# Fitting a nanobody to a helix and strand edge of a DUF211 protein

This site on a DUF211 domain-containing protein from Lokiarchaeum sp. posed a mixed chemical problem. A binder had to satisfy exposed backbone along a strand, cover greasy patches on a neighbouring helix, and accommodate nearby charges of both signs. All structures and binding changes here were computed, not measured.

Target: MRVKYLLDVLKPHSPSVDFVAHALMDVNGVDRVSVKLDELDQKTASLHINIAGSDISFEELTNKMEELNCAIHSIDEVSIGQDDTKTDF

Starting nanobody: QVQLVETGGGLVQTGGSLRLSCKASGRIFSILQMGWFRQAPGKERDFVAKIITIGGGTTYADSVKGRFTISRDNASNMVYLLMNNLKPEDTAVYYCAAANILYPPELEPSEVTYWGQGTQVTVSS

In silico complex, binder last:
């Protein structure tokens, strides 16, 4: 079953957005990630992160975010559907 | 609302060097990554190099690793591509690219938000 999450995430300036996005691709079941910058201040970046894949454990996502020093501020969207990536992001 | 202008292309002999420059202007706040693509005659646009605007991480195509260096000057909003040890197969139109979204593992042409007009690099034998 394909799952999509849209997360509002606070990230310190390190590690880079590229590193975070690739690390999220290593989470079991994840096969697509996108990142957009929402807001940047002196200490942190506010990011909108889409994560999609099959049978993704949300607990595993949160553990990965903690390893990256990222805080999930909110879950803005959760979508569950058939194995069809046409409606991904 | 973001404009990219390339300079620095030209004719150079095999083994030579060039530095390409790209000036970004406009509302550049939202740009997450900038980079270079190239297109040889009859070919698709191929990725060359990118740099992350916050934190400075860089990525290179295998064909240019060790020879090309991408860098960014935050103060001037300039991105540079230093090309050393140039080969005839490096001959192409080089395009500056900017994207406001990031999809791993690679930056694809379809994900680029803004393109420059391109600058010709010709490497003679």
């Amino acid at each position: 079953m394909r799952v999509k999450y849209l997360l509002d995430v606070l990230k310190p300036h390190s590690p880079s957005v590229d590193f975070v996005a690739h690390a999220l691709m290593d989470v079991n079941g994840v096969d697509r990630v996108s990142v957009k910058l929402d807001e940047l201040d002196q200490k942190t970046a506010s990011l909108h992160i889409n994560i999609a894949g099959s049978d993704i454990s949300f607990e595993e996502l949160t553990n990965k975010m903690e390893e990256l020093n990222c805080a999930i501020h909110s879950i803005d969207e959760v979508s569950i559907g058939q194995d069809d990536t046409k409606t991904d992001f | 609302q973001v404009q990219l202008v390339e300079t620095g292309g030209g004719l150079v002999q095999t083994g030579g060097s060039l530095r390409l420059s790209c000036k970004a202007s406009g509302r550049i706040f939202s740009i997450l990554q900038m980079g270079w693509f190239r297109q040889a005659p009859g070919k698709e646009r191929d990725f060359v190099a990118k740099i992350i605007t916050i934190g400075g991480g860089t990525t290179y195509a295998d064909s240019v690793k060790g020879r090309f260096t991408i860098s960014r000057d935050n103060a001037s909003n300039m991105v540079y591509l230093l090309m050393n040890n140039l080969k005839p197969e490096d001959t192409a139109v080089y395009y500056c690219a900017a994207a406001n979204i990031l999809y791993p593992p690679e930056l694809e042409p379809s994900e680029v938000t803004y393109w420059g007009q391109g600058t010709q690099v010709t490497v003679s034998s």

Numbering runs sequentially along each chain, without an antibody scheme. Target residues are labelled as such, and all others belong to the binder. Each variant was built on the incumbent, the best design up to that point.

## 1. G55S, I101V, Y103V

CDR2's Gly55 had no stable contact. In CDR3, Ile101 lay against target Ser34 and Lys36, and Tyr103 against target Ser34 and Phe89. Predicted binding surpassed the starting design's, and all three mutations were kept.

Ser55 hydrogen-bonded to target Asp18, Val101 retained target Lys36, and Val103 met target Arg32 and Ser34. Glu106 and Glu111 also engaged that arginine, while Lys50 lost its salt bridge to target Asp18. Smaller side chains may have let CDR3 settle along the strand.

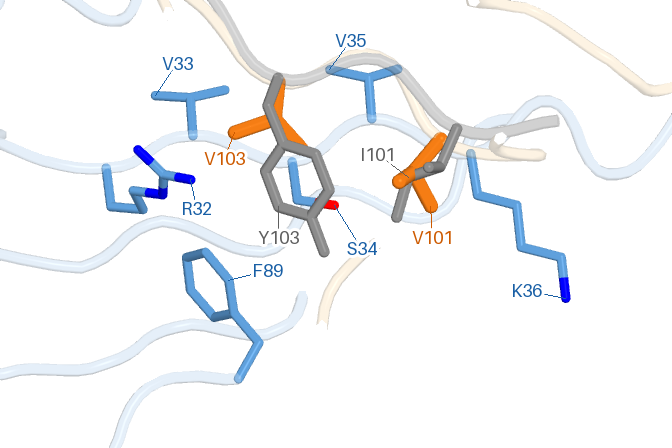
Y103V and I101V near target Arg32, Ser34 and Lys36, with old side chains gray, new ones orange and target residues blue. In every panel, a dashed line is a polar contact in that particular model; the text follows the consensus of the predictions, so the two can differ.

## 2. V101I, P104T, E108D

Val101 touched target Lys36, Pro104 nestled among target Ala21, His22, Met25 and Val33, and Glu108 grazed target Arg32. The modelled interaction lost much of its strength, and no reliable pose emerged. Ile101 had been accommodated earlier, so I suspected the loss of proline's rigid ring.

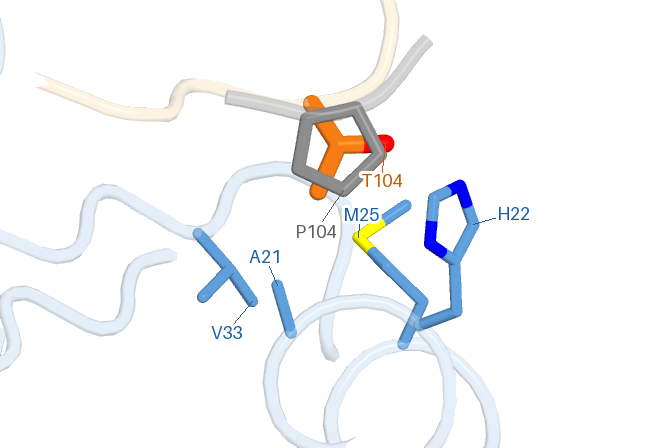
P104T beside target Ala21, His22, Met25 and Val33.

## 3. P104E, L107N

Pro104 occupied that same patch, while Leu107 only brushed target Arg32. The predicted grip was looser than before.

Glu104 kept the helix contacts and hydrogen-bonded to target His22 and the target Val33 backbone. However, Asn107 found no lasting partner, and Glu106 lost its backbone bond to target Arg32. A carboxylate on a largely nonpolar patch may have cost more than the new bonds repaid.

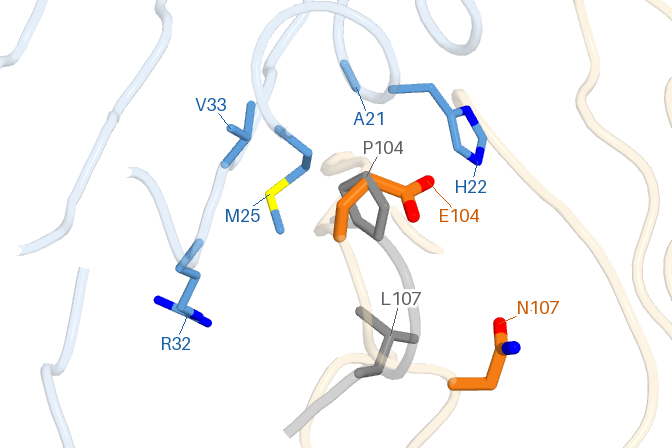
P104E and L107N with target His22, Met25, Arg32 and Val33.

## 4. N100W, V103L

Asn100 skimmed target Val35, Lys36 and Leu37, and Val103 rested on target Arg32 and Ser34. These mutations were expected to lower affinity sharply, and the complex could not be placed reliably. Tryptophan may have been too bulky, or leucine less suited to an extended backbone than β-branched valine.

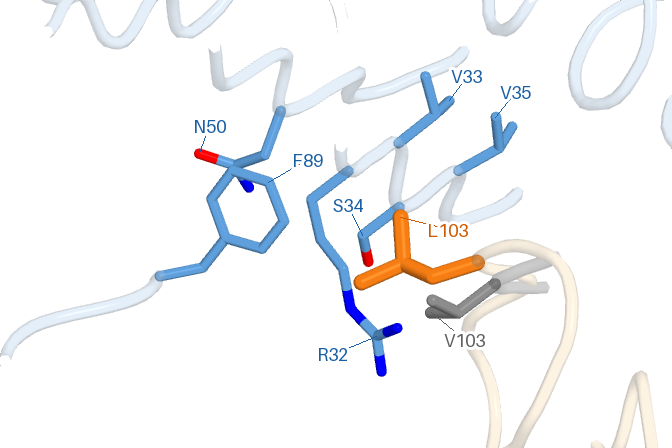
V103L overlaid on the incumbent's pose, near target Arg32 and Ser34.

## 5. L102S, E111D

Leu102 covered target Val17 and Asp18 and paired its backbone with target Val35. Glu111 formed a salt bridge with target Arg32. Computed binding trailed the incumbent's badly, with no dependable pose. Serine plausibly removed hydrophobic cover from the backbone pairing, though the shorter acid could have contributed.

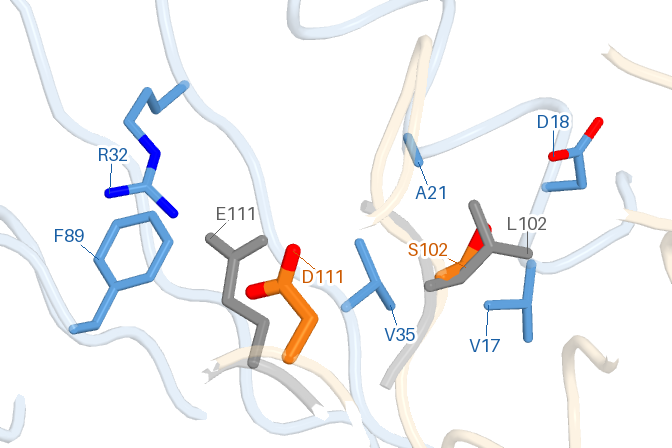
L102S and E111D with target Val17, Asp18, Arg32 and Val35.

## 6. E108R

Glu108 made only glancing contact with target Arg32. The modelled interaction gained strength, and this variant became the incumbent.

Arg108 formed a salt bridge with target Asp88 and lay against target Arg32, while Pro104 slipped off target Val33. Guanidinium groups can stack despite their like charges, and the nearby acid probably offset the repulsion.

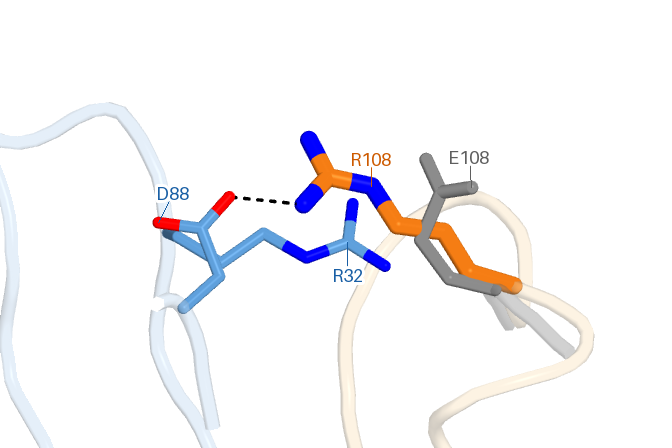
E108R beside target Arg32 and Asp88.

## 7. R108D, E111Y

Arg108 and Glu111 held salt bridges to target Asp88 and Arg32, respectively. The predicted grip was far looser than before.

Asp108 had no persistent contact. Tyr111 hydrogen-bonded to target Arg32 and to the backbone of target Phe89, on which it also rested. That apparently could not replace two ion pairs and the packing lost at positions 101 to 103.

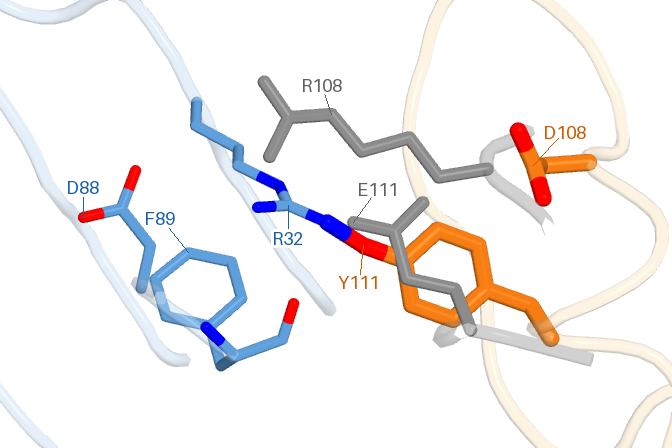
E111Y and R108D with target Arg32, Asp88 and Phe89.

## 8. L32M, I52L, I54N

CDR1's Leu32 grazed target Val35 and Leu37. Ile52 and Ile54 both touched target Asp18, and Ile54 also met target Val17. The mutations were expected to leave affinity about the same, so the incumbent stayed.

Met32 reached target Val17, Lys36 and Leu37, Leu52 kept its predecessor's contact, and Asn54 disengaged. Gains and losses may have cancelled.

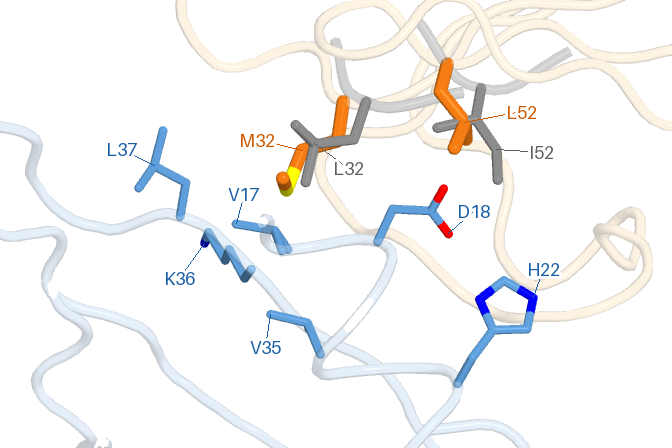
L32M and I52L near target Val17, Asp18, Lys36 and Leu37.

## 9. N100E, R108Y, E111D

Asn100 brushed target Val35 and Lys36, while Arg108 and Glu111 made their salt bridges. Predicted binding fell behind the incumbent's.

Glu100 paired with target Lys36 and Asp111 still reached target Arg32, but Tyr108 engaged nothing consistently. Losing the bridge to target Asp88, along with Glu106's backbone bond, probably outweighed the new ion pair.

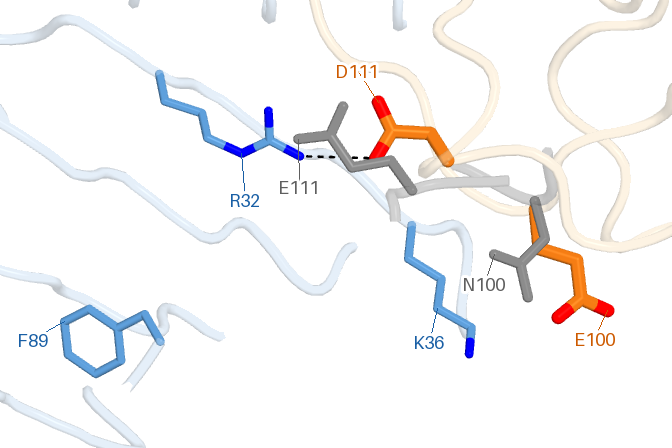
N100E and E111D with target Arg32 and Lys36.

## 10. L102I, P105K

Leu102 lay on target Val17 and Asp18, its backbone bonded to target Val35, while Pro105 had no regular partner. The modelled interaction became much stronger, and both mutations were carried forward.

Ile102 kept the backbone bond and shifted its packing to target Ala21. Lys105 lay along target Met25 and hydrogen-bonded to the target Asp31 backbone, and Pro104 regained target Val33. Isoleucine's strand preference and lysine's greasy stem and polar tip could both have helped.

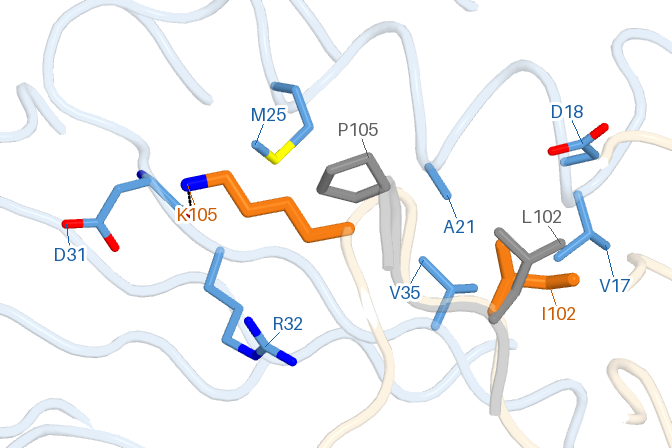
L102I and P105K with target Ala21, Met25, Asp31 and Val35.

## 11. L32Y, V101P, S110K

Leu32 skimmed target Val35 and Leu37, Val101 sat against target Val35 and Lys36, and Ser110 grazed target Phe89. The computed grip was much looser than before.

Tyr32 met target Leu37 and Lys110 bonded to the target Phe89 backbone, but Pro101 hardly reached the strand. Proline's restricted backbone likely suited this extended segment poorly.

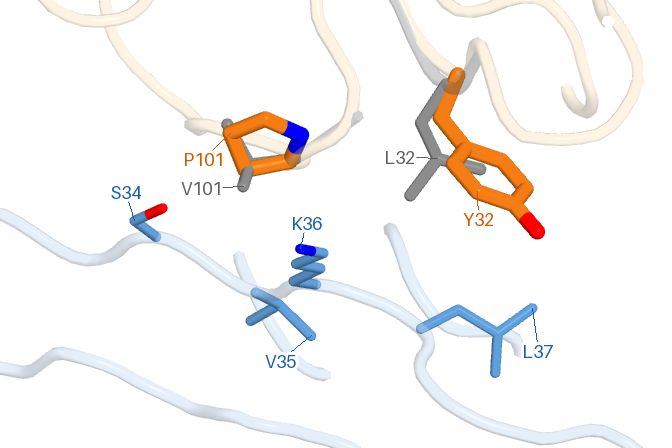
V101P and L32Y along target Ser34 to Leu37.

## 12. P104L, R108F

Pro104 contacted target Ala21, His22, Met25 and Val33, and Arg108 engaged target Arg32 and Asp88. The pair was expected to lower affinity greatly.

Leu104 kept only target Ala21 and His22, while Phe108 touched both of arginine's partners without a salt bridge. Hydrophobic bulk seemed a poor substitute for shape and charge.

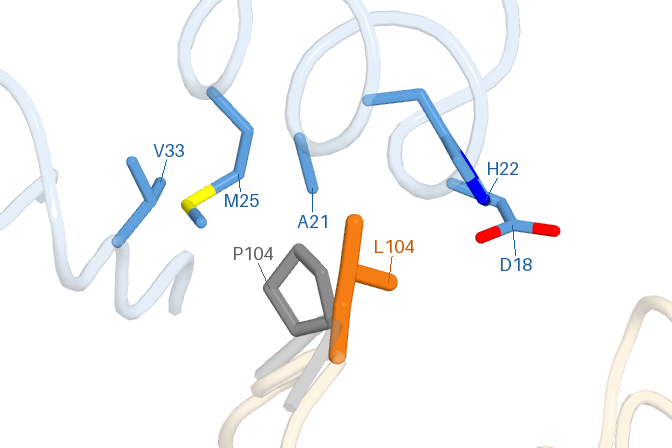
P104L beside target Ala21, His22, Met25 and Val33.

## 13. I52S, V103I

Ile52 pressed against target Asp18, and Val103 against target Ser34. Predicted binding exceeded the incumbent's, so both mutations were adopted.

Ser52 hydrogen-bonded to target Asp18, and Ser55 and Ile102 closed in on that residue. Ile103 retained target Ser34. A small hydroxyl probably suited the carboxylate better than a hydrocarbon did, although the isoleucine may share the credit.

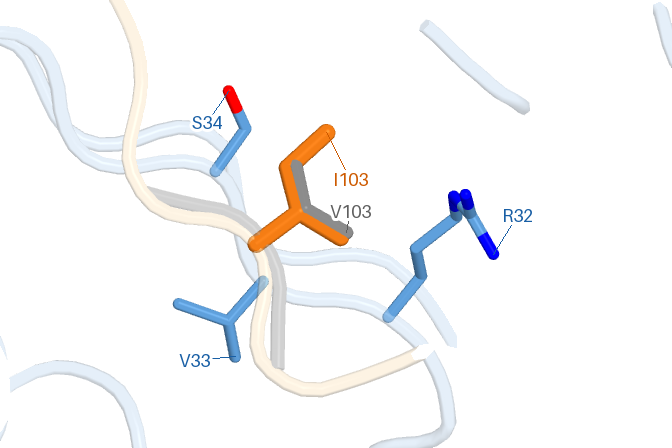
V103I near target Arg32, Val33 and Ser34.

## 14. K105I, E111Y

Lys105 engaged target Met25 and Asp31, and Glu111 paired with target Arg32. The modelled interaction weakened drastically, leaving no trustworthy pose. Removing two charged anchors at once was the likely cause.

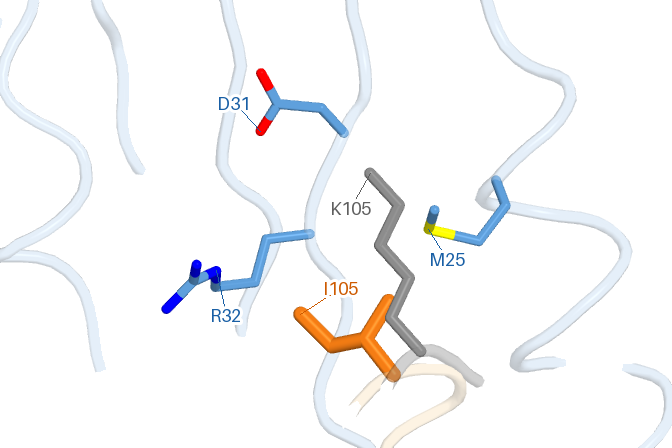
K105I near target Met25, Asp31 and Arg32.

## 15. S52A, I54R, I103K

Ser52 bonded to target Asp18, Ile54 covered target Val17 and Asp18, and Ile103 touched target Ser34. The predicted grip was far looser, and the pose was uncertain. Deleting a hydroxyl and putting long cations at two packing positions could each have hurt.

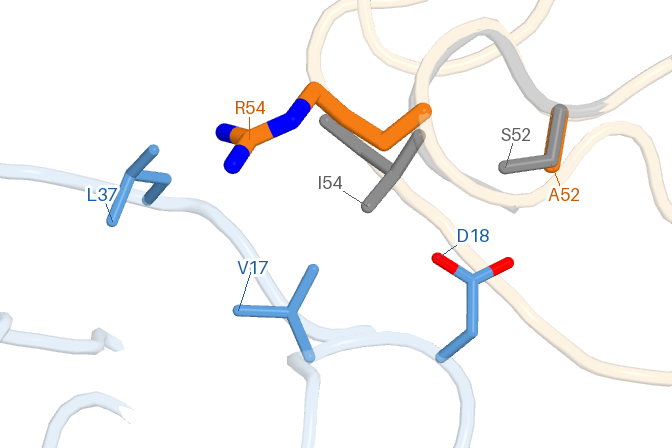
I54R and S52A overlaid on the incumbent's pose, near target Val17 and Asp18.

## 16. S52K

Ser52 made a hydrogen bond to target Asp18. This mutation alone was expected to lower affinity severely, and it gave no credible pose. Lysine might have complemented the acid, but a position that accommodated serine, leucine and isoleucine perhaps lacked room for a long, charged side chain.

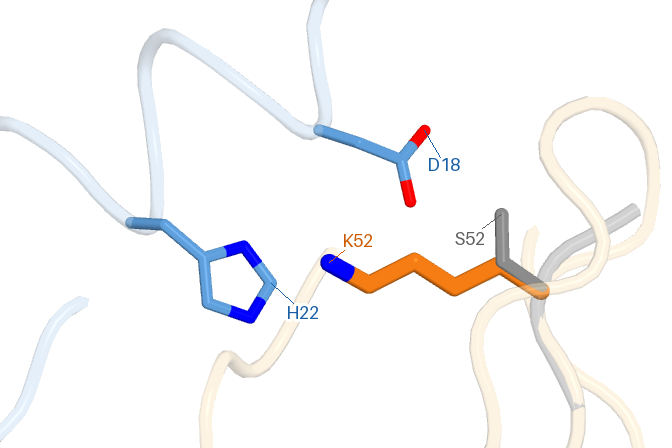
S52K overlaid on the incumbent's pose, near target Asp18 and His22.

## What this target wants

Variant 13 was the best design, with a confidently modelled interface and far stronger predicted binding than the start. It carried I52S, G55S, I101V, L102I, Y103I, P105K and E108R.

Final nanobody: QVQLVETGGGLVQTGGSLRLSCKASGRIFSILQMGWFRQAPGKERDFVAKISTISGGTTYADSVKGRFTISRDNASNMVYLLMNNLKPEDTAVYYCAAANVIIPKELRPSEVTYWGQGTQVTVSS

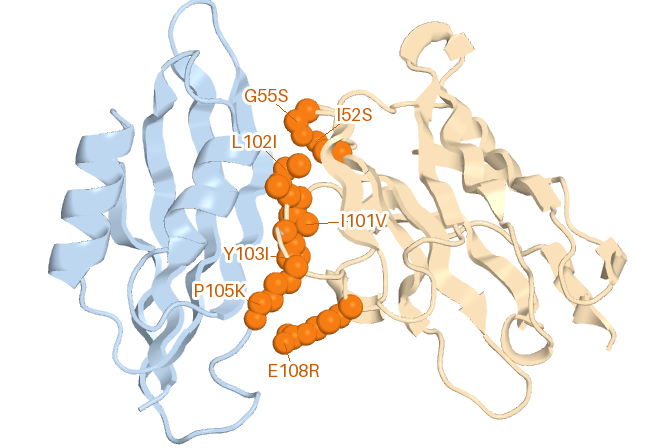
The final complex, with the target pale blue, the binder pale orange and side chains that differ from the start as orange spheres.

The predictions favored β-branched hydrophobic residues at 101 to 103 along target Ser34 to Lys36, with the backbone of 102 bonded to target Val35. Proline fitted best at 104, against the helix, followed by Lys105 reaching target Met25 and Asp31. Arg108 and Glu111 complemented target Asp88 and Arg32, while serines at 52 and 55 served target Asp18 beside a nonpolar Ile54.

The predictions disfavored lysine at 52, as well as variants that put proline at 101, serine at 102, or replaced Pro104, Arg108 or Glu111. Only E108R and S52K were tested alone, so the other preferences remain inferences from combined mutations.